Side-chain replacements in a minibinder against a Moraxellaceae IrrE-like protein

The target is an IrrE N-terminal-like domain-containing protein from Moraxellaceae, or possibly one domain of it, with the sequence: MAKNDEYVLRGQRVNPMKPSVIELTAKRAMTVMNINKHTLNFMDVFIEDLWNNYRINVEVHDDSEWFGFAEALCDPSTFTISIPNALYSRITKLRDREALYIFFHELGHLLLGHKPALHYSLLPPTKFEDAEWQADFFADVILNRLGWIADKQLKLILE

The starting design is a minibinder of 64 residues: MKVLKEFGMNDEELVELMKKVSSTPSEFQKLIVLFLQSLNGPEKDEELMKLLKEELKRYKKKQQ

Predicted complex (target, then binder):
Amino acid sequence: MAKNDEYVLRGQRVNPMKPSVIELTAKRAMTVMNINKHTLNFMDVFIEDLWNNYRINVEVHDDSEWFGFAEALCDPSTFTISIPNALYSRITKLRDREALYIFFHELGHLLLGHKPALHYSLLPPTKFEDAEWQADFFADVILNRLGWIADKQLKLILE
Amino acid sequence: MKVLKEFGMNDEELVELMKKVSSTPSEFQKLIVLFLQSLNGPEKDEELMKLLKEELKRYKKKQQ
Repeated sequence: MAKNDEYVLRGQRVNPMKPSVIELTAKRAMTVMNINKHTLNFMDVFIEDLWNNYRINVEVHDDSEWFGFAEALCDPSTFTISIPNALYSRITKLRDREALYIFFHELGHLLLGHKPALHYSLLPPTKFEDAEWQADFFADVILNRLGWIADKQLKLILE
Repeated sequence: MKVLKEFGMNDEELVELMKKVSSTPSEFQKLIVLFLQSLNGPEKDEELMKLLKEELKRYKKKQQ
């Protein structure tokens, strides 16, 4: 456990985003991209159409090629979400809450504009500057609005 | 949003314009991210408007 008082980044340091900003962005994404309860029944169609509609690439990899370092990956430079086939099946066939959270977390990286960039600041980082925190909050907003009970983690993030 | 008023379009019409005028997938990706964030303040709205006008100008030149 760290002994200093500074926030420890989980991901890359990015421009800060308040919860209200992320919430508005997530709500707009849901409207524009038709992310609703009906989408949960047709996640395979939703994912398949992301390229044609929004130039978002989703790559599904053979589980044998997946090394297990992460549950999913996001490459902002190619606007690509990469997931193993097992996770894809959980998203599209099982309506697995955790699998959907992982997917919307990665989508959050793309839609919140998380790109490698030069970042210079003499100030210690805050959670609002943490790309992983921002993507988690984005996913929590979406799942909560889809009628999934927000877990204790969302309450802690909102202060 | 000023960009919607500037072009006289709703959200769906603006997204379709962005698809049509974007020269590359990368340019569309920049536009869609800015569009989703344009409610967050005038800076993002202005940046979106600038980039969209640039893409439109480029698009018109290609049609000669």

The site is largely helical. In the starting complex, the binder's third helix lies across it, with Pro25, Phe28, Gln29 and Val33 against a target patch formed by Trp51, Tyr54, Arg55 and Phe79. Further along, binder residues Phe35, Leu36, Gln37, Leu39 and Asn40 meet a surface made of target Val21, Arg28, Ala29, Val32, Leu111 and Leu112. The binder's second helix adds Asp11, Val15 and Lys19.

All structures and rankings here are computed predictions of binding, not measurements. Every replacement is in the binder, and each mutant is built from and compared with the incumbent, the best design up to that point.

(1) Gln37Phe ranks far worse than the starting design. Binder Gln37, on the third helix, hydrogen bonds to the backbone of target Leu111 and Leu112, which a phenyl ring cannot do. The mutant has no reliably predicted placement on the target, so its contacts are unknown, but the loss of this polar anchor is a likely cause.

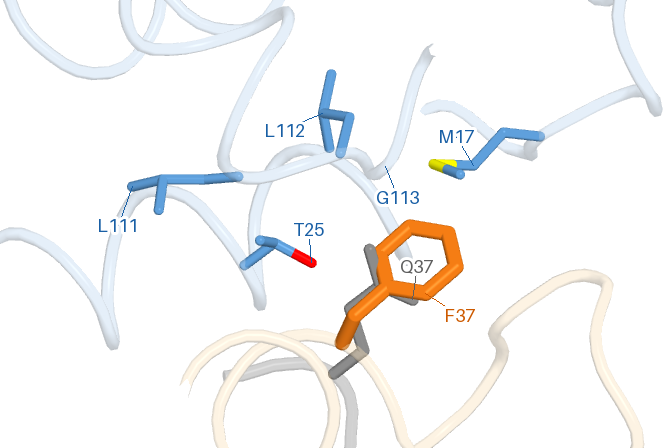
Gln37Phe is shown with the old side chain in gray, the new one in orange and target residues, including Leu111, Leu112 and Gly113, in blue. Here and below, any dashes link polar atoms that lie close in one sampled model; only those that persist from model to model count as bonds in the text.

(2) Ile32Phe ranks better and becomes the incumbent. The isoleucine, midway along the binder's third helix, makes no persistent contact with the target, whereas the phenylalanine rests against target Val32, Met33, Tyr54 and Leu111. The longer, aromatic side chain appears to fill a hydrophobic hollow that isoleucine leaves open.

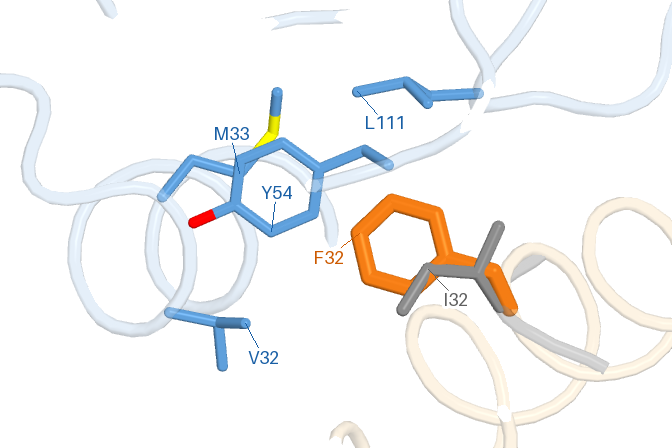
Ile32Phe is shown among target Val32, Met33, Tyr54 and Leu111.

(3) Pro25Ala leaves the ranking about the same, and the incumbent stands. Early in the third helix, alanine lies against target Trp51 and Arg55 as proline does. A small nonpolar group seems sufficient here, with no evident need for the proline ring.

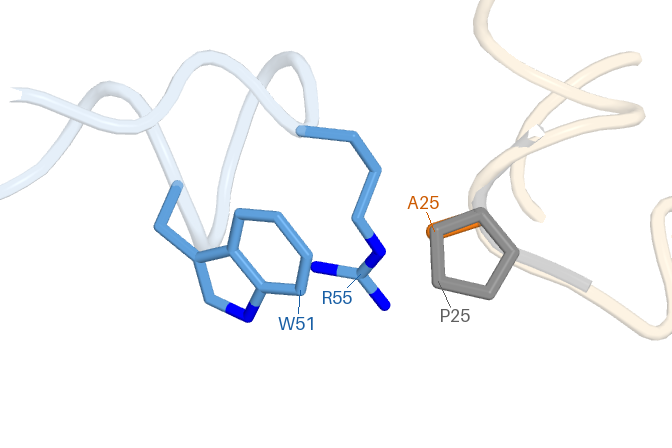
Pro25Ala appears beside target Trp51 and Arg55.

(4) With Leu39Lys, the design ranks far worse. Both side chains lie along target Arg28 from the third helix, but lysine brings a positive charge close to that of the arginine. Because the contact itself persists, repulsion is the most plausible explanation.

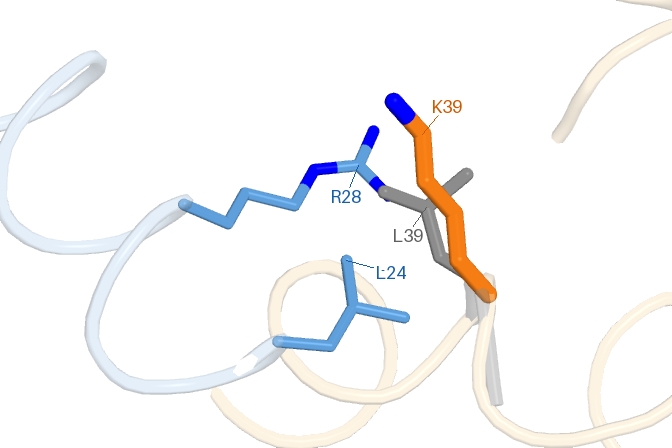
Leu39Lys is drawn with target Leu24 and Arg28.

(5) The double mutant Phe35Ile and Leu36His ranks far worse. In the incumbent, binder Phe35 covers target Arg28 and Val32 and hydrogen bonds to the arginine through its backbone, while binder Leu36 meets target Arg28, Ala29 and Leu111. The mutant cannot be placed with confidence. Removing a ring and putting polar histidine against a largely nonpolar surface could each do harm, and their effects are not separated.

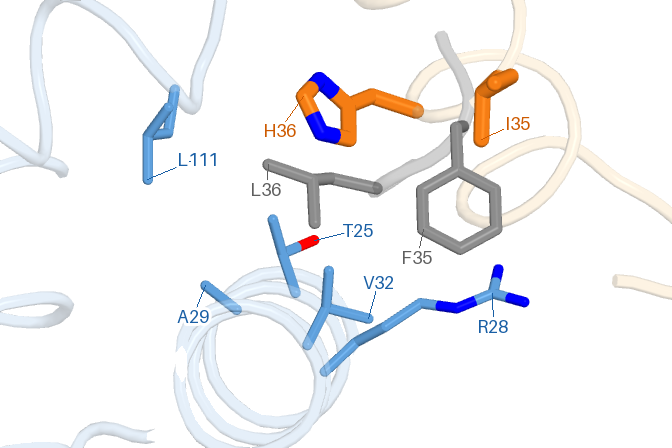
Phe35Ile and Leu36His are laid onto the incumbent's pose, near target Arg28, Ala29, Val32 and Leu111.

(6) Leu4Pro ranks about level with the incumbent and is not carried forward. Neither residue, in the binder's first helix, keeps a steady contact with the target. Proline usually disturbs a helix, but so near the chain's beginning any disturbance may matter little to the interface.

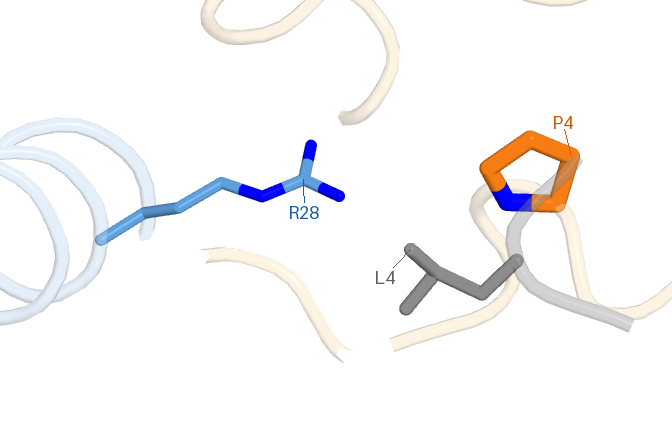
Leu4Pro is shown with target Arg28.

(7) Lys19Thr together with Phe28Ile ranks far worse. Binder Lys19 reaches from the second helix to touch target Asn53 and hydrogen bond to its backbone, and binder Phe28 lies against target Tyr54 and Arg55. No dependable arrangement emerges for the mutant. Both new residues are shorter and β-branched, so either may fall short of its partners or suit the helix poorly.

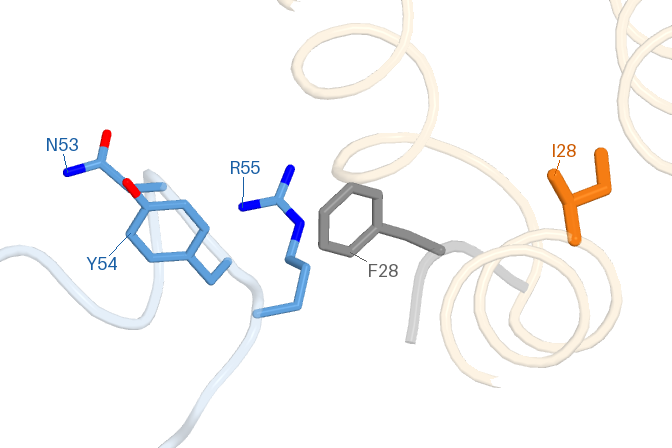
Phe28Ile is superimposed on the incumbent's pose, with target Asn53, Tyr54 and Arg55.

(8) Asn40Ala ranks better and joins Phe32 in the incumbent. Late in the third helix, alanine keeps the contact that asparagine makes with target Val21, while a hydrogen bond from binder Ser38 to target Arg28 disappears. The contacts alone do not explain the gain. Alanine favors helices, and its methyl group may suit this nonpolar spot better than an amide does.

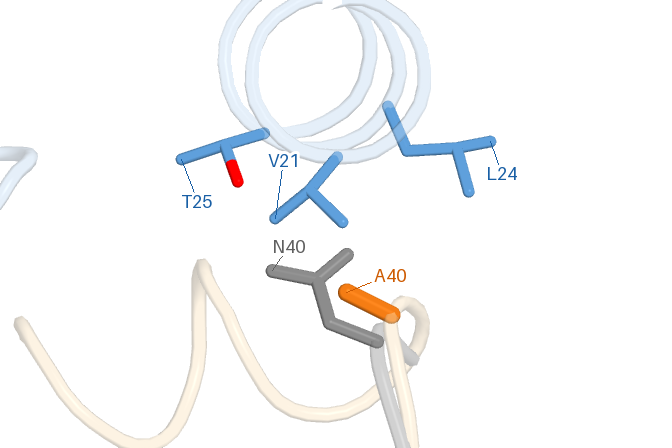
Asn40Ala is seen with target Val21, Leu24 and Thr25.

(9) At the same position, Ala40Leu ranks worse, so alanine stays. Leucine still touches target Val21, but binder Gln37 loses its hydrogen bond to the backbone of target Leu111. Hydrophobicity alone seems insufficient here, and the added bulk may displace the helix enough to strain the anchor one turn away.

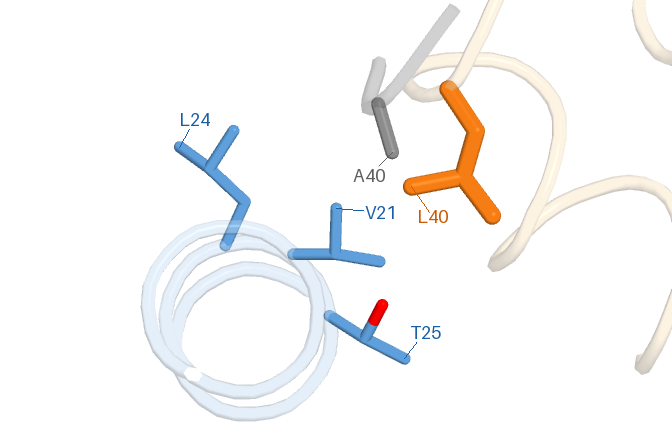
Ala40Leu is drawn beside target Val21, Leu24 and Thr25.

(10) Leu36Ile combined with Gly41Ser ranks better, and both replacements are carried forward. Binder Ile36 keeps contact with target Ala29 and Leu111 but exchanges target Arg28 for Val32. Loop position 41 has no lasting target contact as either glycine or serine. Elsewhere, binder Ala40 gains target Leu24, and binder Phe35 gives up its packing and backbone hydrogen bond with target Arg28. The helix may settle more favorably on the nonpolar surface, although neither replacement can be credited alone.

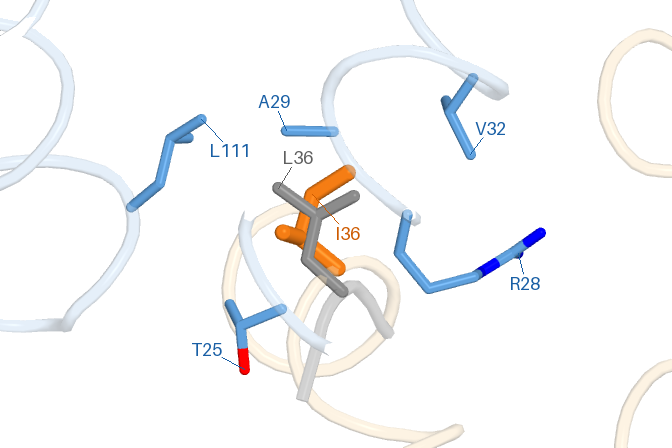
Leu36Ile is shown with target Arg28, Ala29, Val32 and Leu111.

(11) Leu39Gln makes little difference to the ranking, and leucine is retained. Glutamine lies against target Arg28 as leucine does. Its tolerance suggests that the penalty for lysine at this position comes from positive charge rather than from polarity as such.

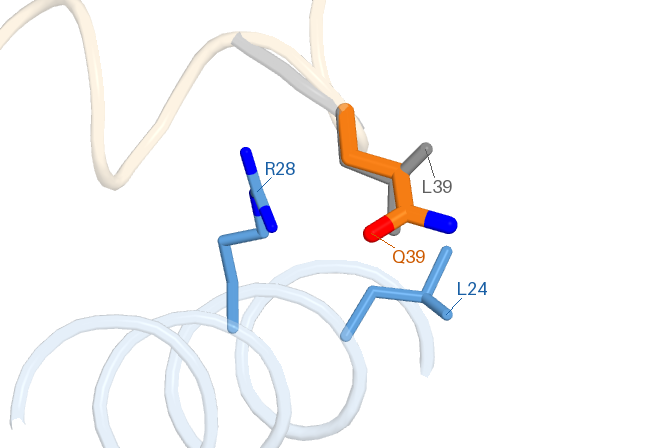
Leu39Gln appears with target Leu24 and Arg28.

(12) Leu39Glu ranks about the same as the incumbent and is not adopted. Glutamate preserves the packing against target Arg28 and adds a salt bridge to it. The new ion pair may only repay the cost of taking the charges partly out of water, especially as binder Asp11 already pairs with this arginine.

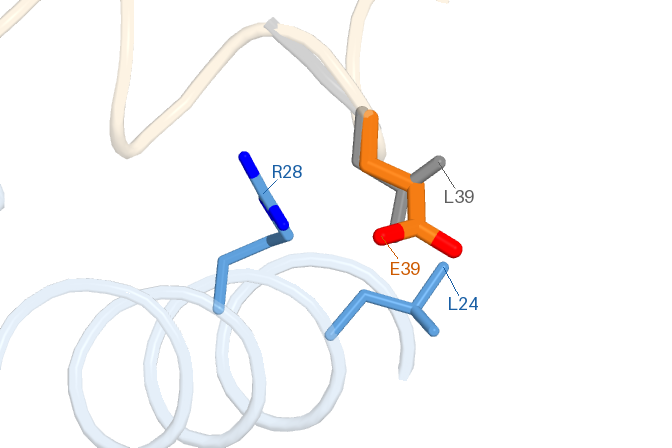
Leu39Glu is shown next to target Leu24 and Arg28.

(13) The pair Met1Val and Leu39Val ranks roughly level, leaving the incumbent in place. At the binder's amino terminus, methionine rests on target Arg28, which valine only grazes. Binder Val39 keeps its own contact with that arginine and adds target Leu24. Both replacements may be neutral, or a small loss and a small gain may cancel.

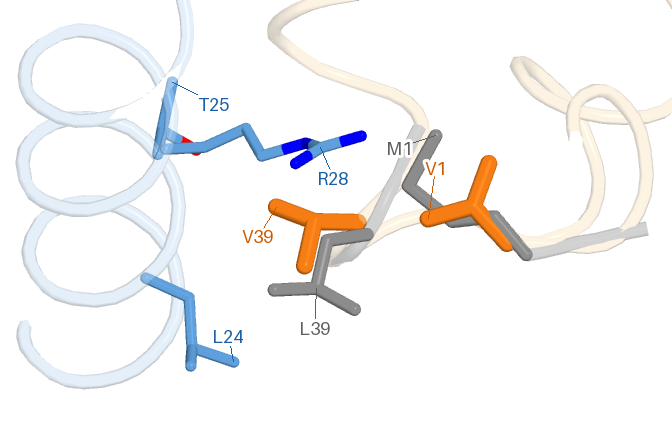
Met1Val and Leu39Val are drawn with target Leu24, Thr25 and Arg28.

(14) Phe32Ile with Ala40Glu ranks worse. Restored to isoleucine, binder position 32 leaves target Val32, Met33, Tyr54 and Leu111 and touches Phe79 instead. Binder Glu40 keeps target Leu24 but loses Val21. Binder Asp11 also parts from target Val32, while binder Phe35 regains target Arg28. The second mutant points to the missing ring as one cause, and a larger, charged residue at position 40 may add to it.

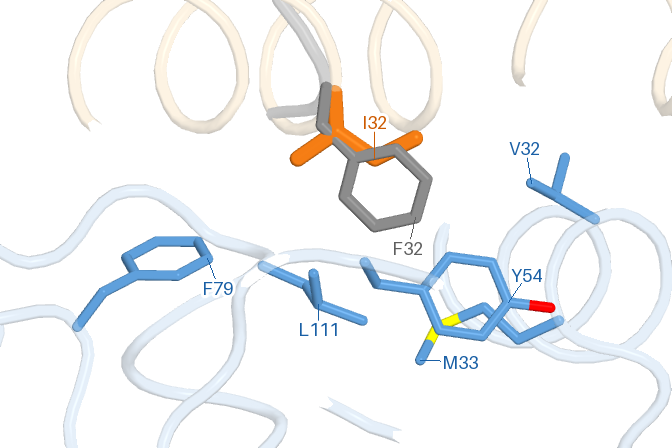
Phe32Ile is shown among target Val32, Met33, Tyr54, Phe79 and Leu111.

(15) Gln29Asp ranks far worse than the incumbent. From the third helix, glutamine hydrogen bonds to the backbone of target Arg55 and lies against both that residue and target Phe79. Aspartate retains only the latter contact, the binder shifts on the site, and its Pro25 leaves target Trp51. Shorter and lacking an amide donor, aspartate probably cannot supply a bond that helps to position the helix.

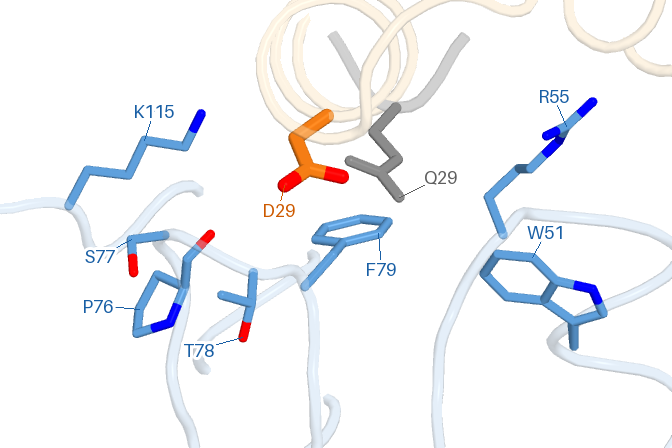
Gln29Asp is seen with target residues including Trp51, Arg55 and Phe79.

(16) The mutant carrying Asp11Ser and Ala40Met ranks worse. Binder Asp11, on the second helix, forms a salt bridge with target Arg28 and touches target Val32, whereas serine scarcely reaches either. Methionine loses alanine's contacts with target Val21 and Leu24 and finds no stable substitute. Binder Phe35 returns to target Arg28, apparently without making up the difference. The lost charge pair, the bulk at position 40 or both could be responsible.

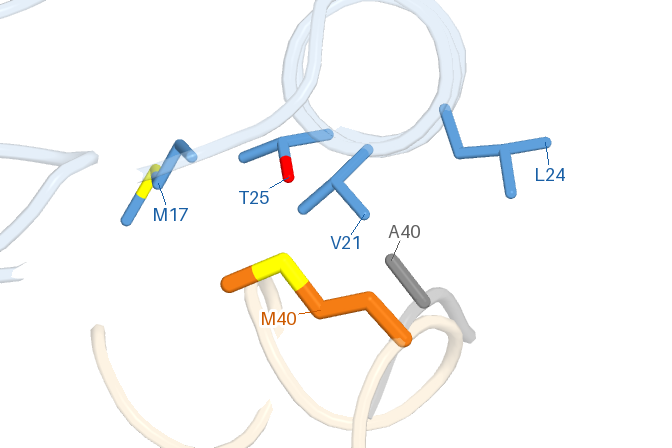
Ala40Met appears with target Met17, Val21, Leu24 and Thr25.

(17) With Phe32Ser, the design ranks far worse. Serine only brushes target Val32 and Tyr54 and loses Met33 and Leu111 altogether. The binder moves, so that its Asp11 leaves target Val32 and its Lys19 no longer bonds to the backbone of target Asn52 and Asn53. New contacts form from binder Gln29 to target Asn53 and from binder Val33 to target Tyr54, and the backbone of binder Phe35 bonds to target Arg28. These seem a poor exchange for a ring that fills the hydrophobic hollow.

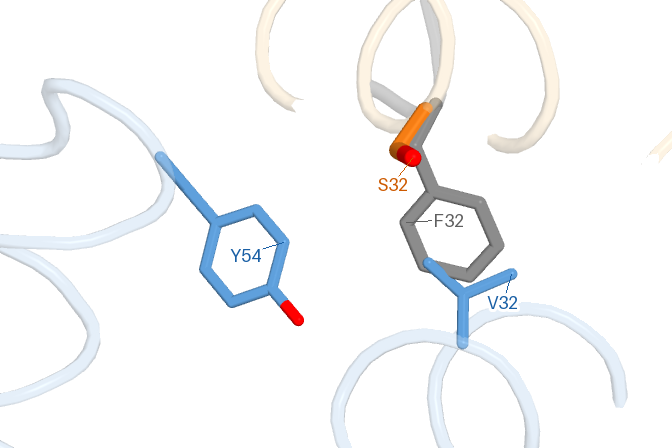
Phe32Ser is shown with target Val32 and Tyr54, the incumbent being laid onto the mutant's pose.

(18) Met1Leu paired with Phe28Leu ranks worse, and the incumbent is kept. Binder Leu1 hardly meets target Arg28, on which methionine rests. Binder Leu28 retains the ring's partners, target Tyr54 and Arg55, but binder Lys19 loses its hydrogen bond to the backbone of target Asn53. Binder Pro25 and Phe35 gain contact with target Arg55 and Arg28, respectively. A flat ring may fit against tyrosine and arginine better than an aliphatic group, as the seventh mutant also hints, though neither isolates position 28.

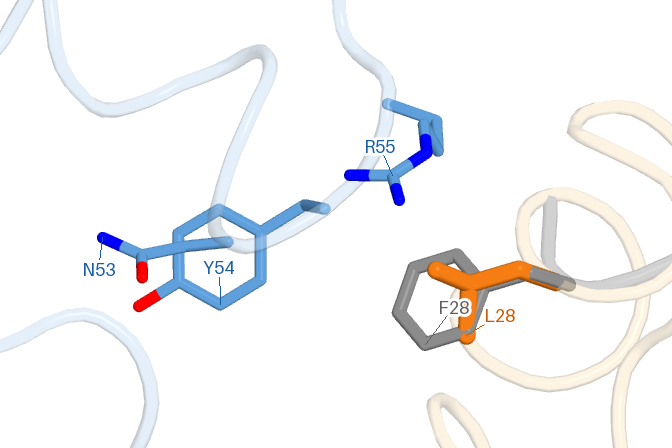
Phe28Leu is drawn beside target Asn53, Tyr54 and Arg55.

The best design overall is the tenth mutant, which carries Ile32Phe, Leu36Ile, Asn40Ala and Gly41Ser. It ranks far better than the start, and its interface is predicted with confidence. Its sequence is: MKVLKEFGMNDEELVELMKKVSSTPSEFQKLFVLFIQSLASPEKDEELMKLLKEELKRYKKKQQ

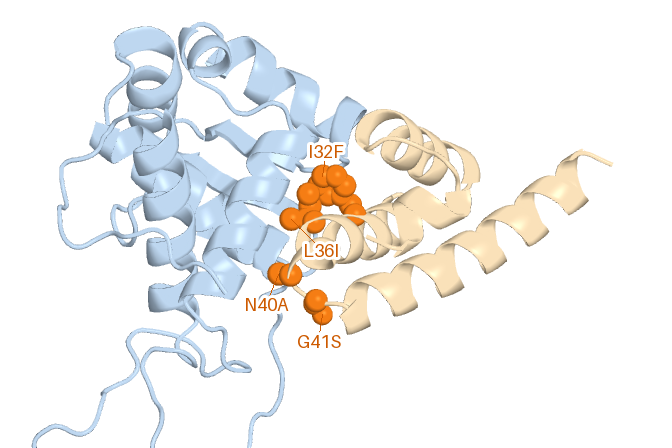
The whole final complex is shown with the target in pale blue, the binder in pale orange and the side chains that differ from the start as orange spheres.

Against this target, the predictions favor a helix with a hydrophobic center flanked by polar anchors. At the center, binder position 32 does best with phenylalanine, set against target Val32, Met33, Tyr54 and Leu111. On either side, binder Gln29 and Gln37 offer amides to the target backbone, at Arg55 and at Leu111 and Leu112, respectively. Binder position 40, facing target Val21 and Leu24, favors the small side chain of alanine.

Other preferences rest on paired replacements and are less certain. In the binder, they include aromatic rings at positions 28 and 35, an aliphatic residue at 36 (best as isoleucine alongside Ser41), Asp11 to pair with target Arg28, and Lys19 to reach the backbone of target Asn52 and Asn53. Binder positions 4 and 25 tolerate the replacements tried, and position 39 accepts aliphatic, amide and acidic side chains, although an extra salt bridge there brings no predicted gain in binding.

The predictions argue against a positive charge at binder position 39, a bulky residue at 40, a smaller side chain in place of the ring at 32, and replacements that remove the hydrogen-bonding amide at 29 or 37.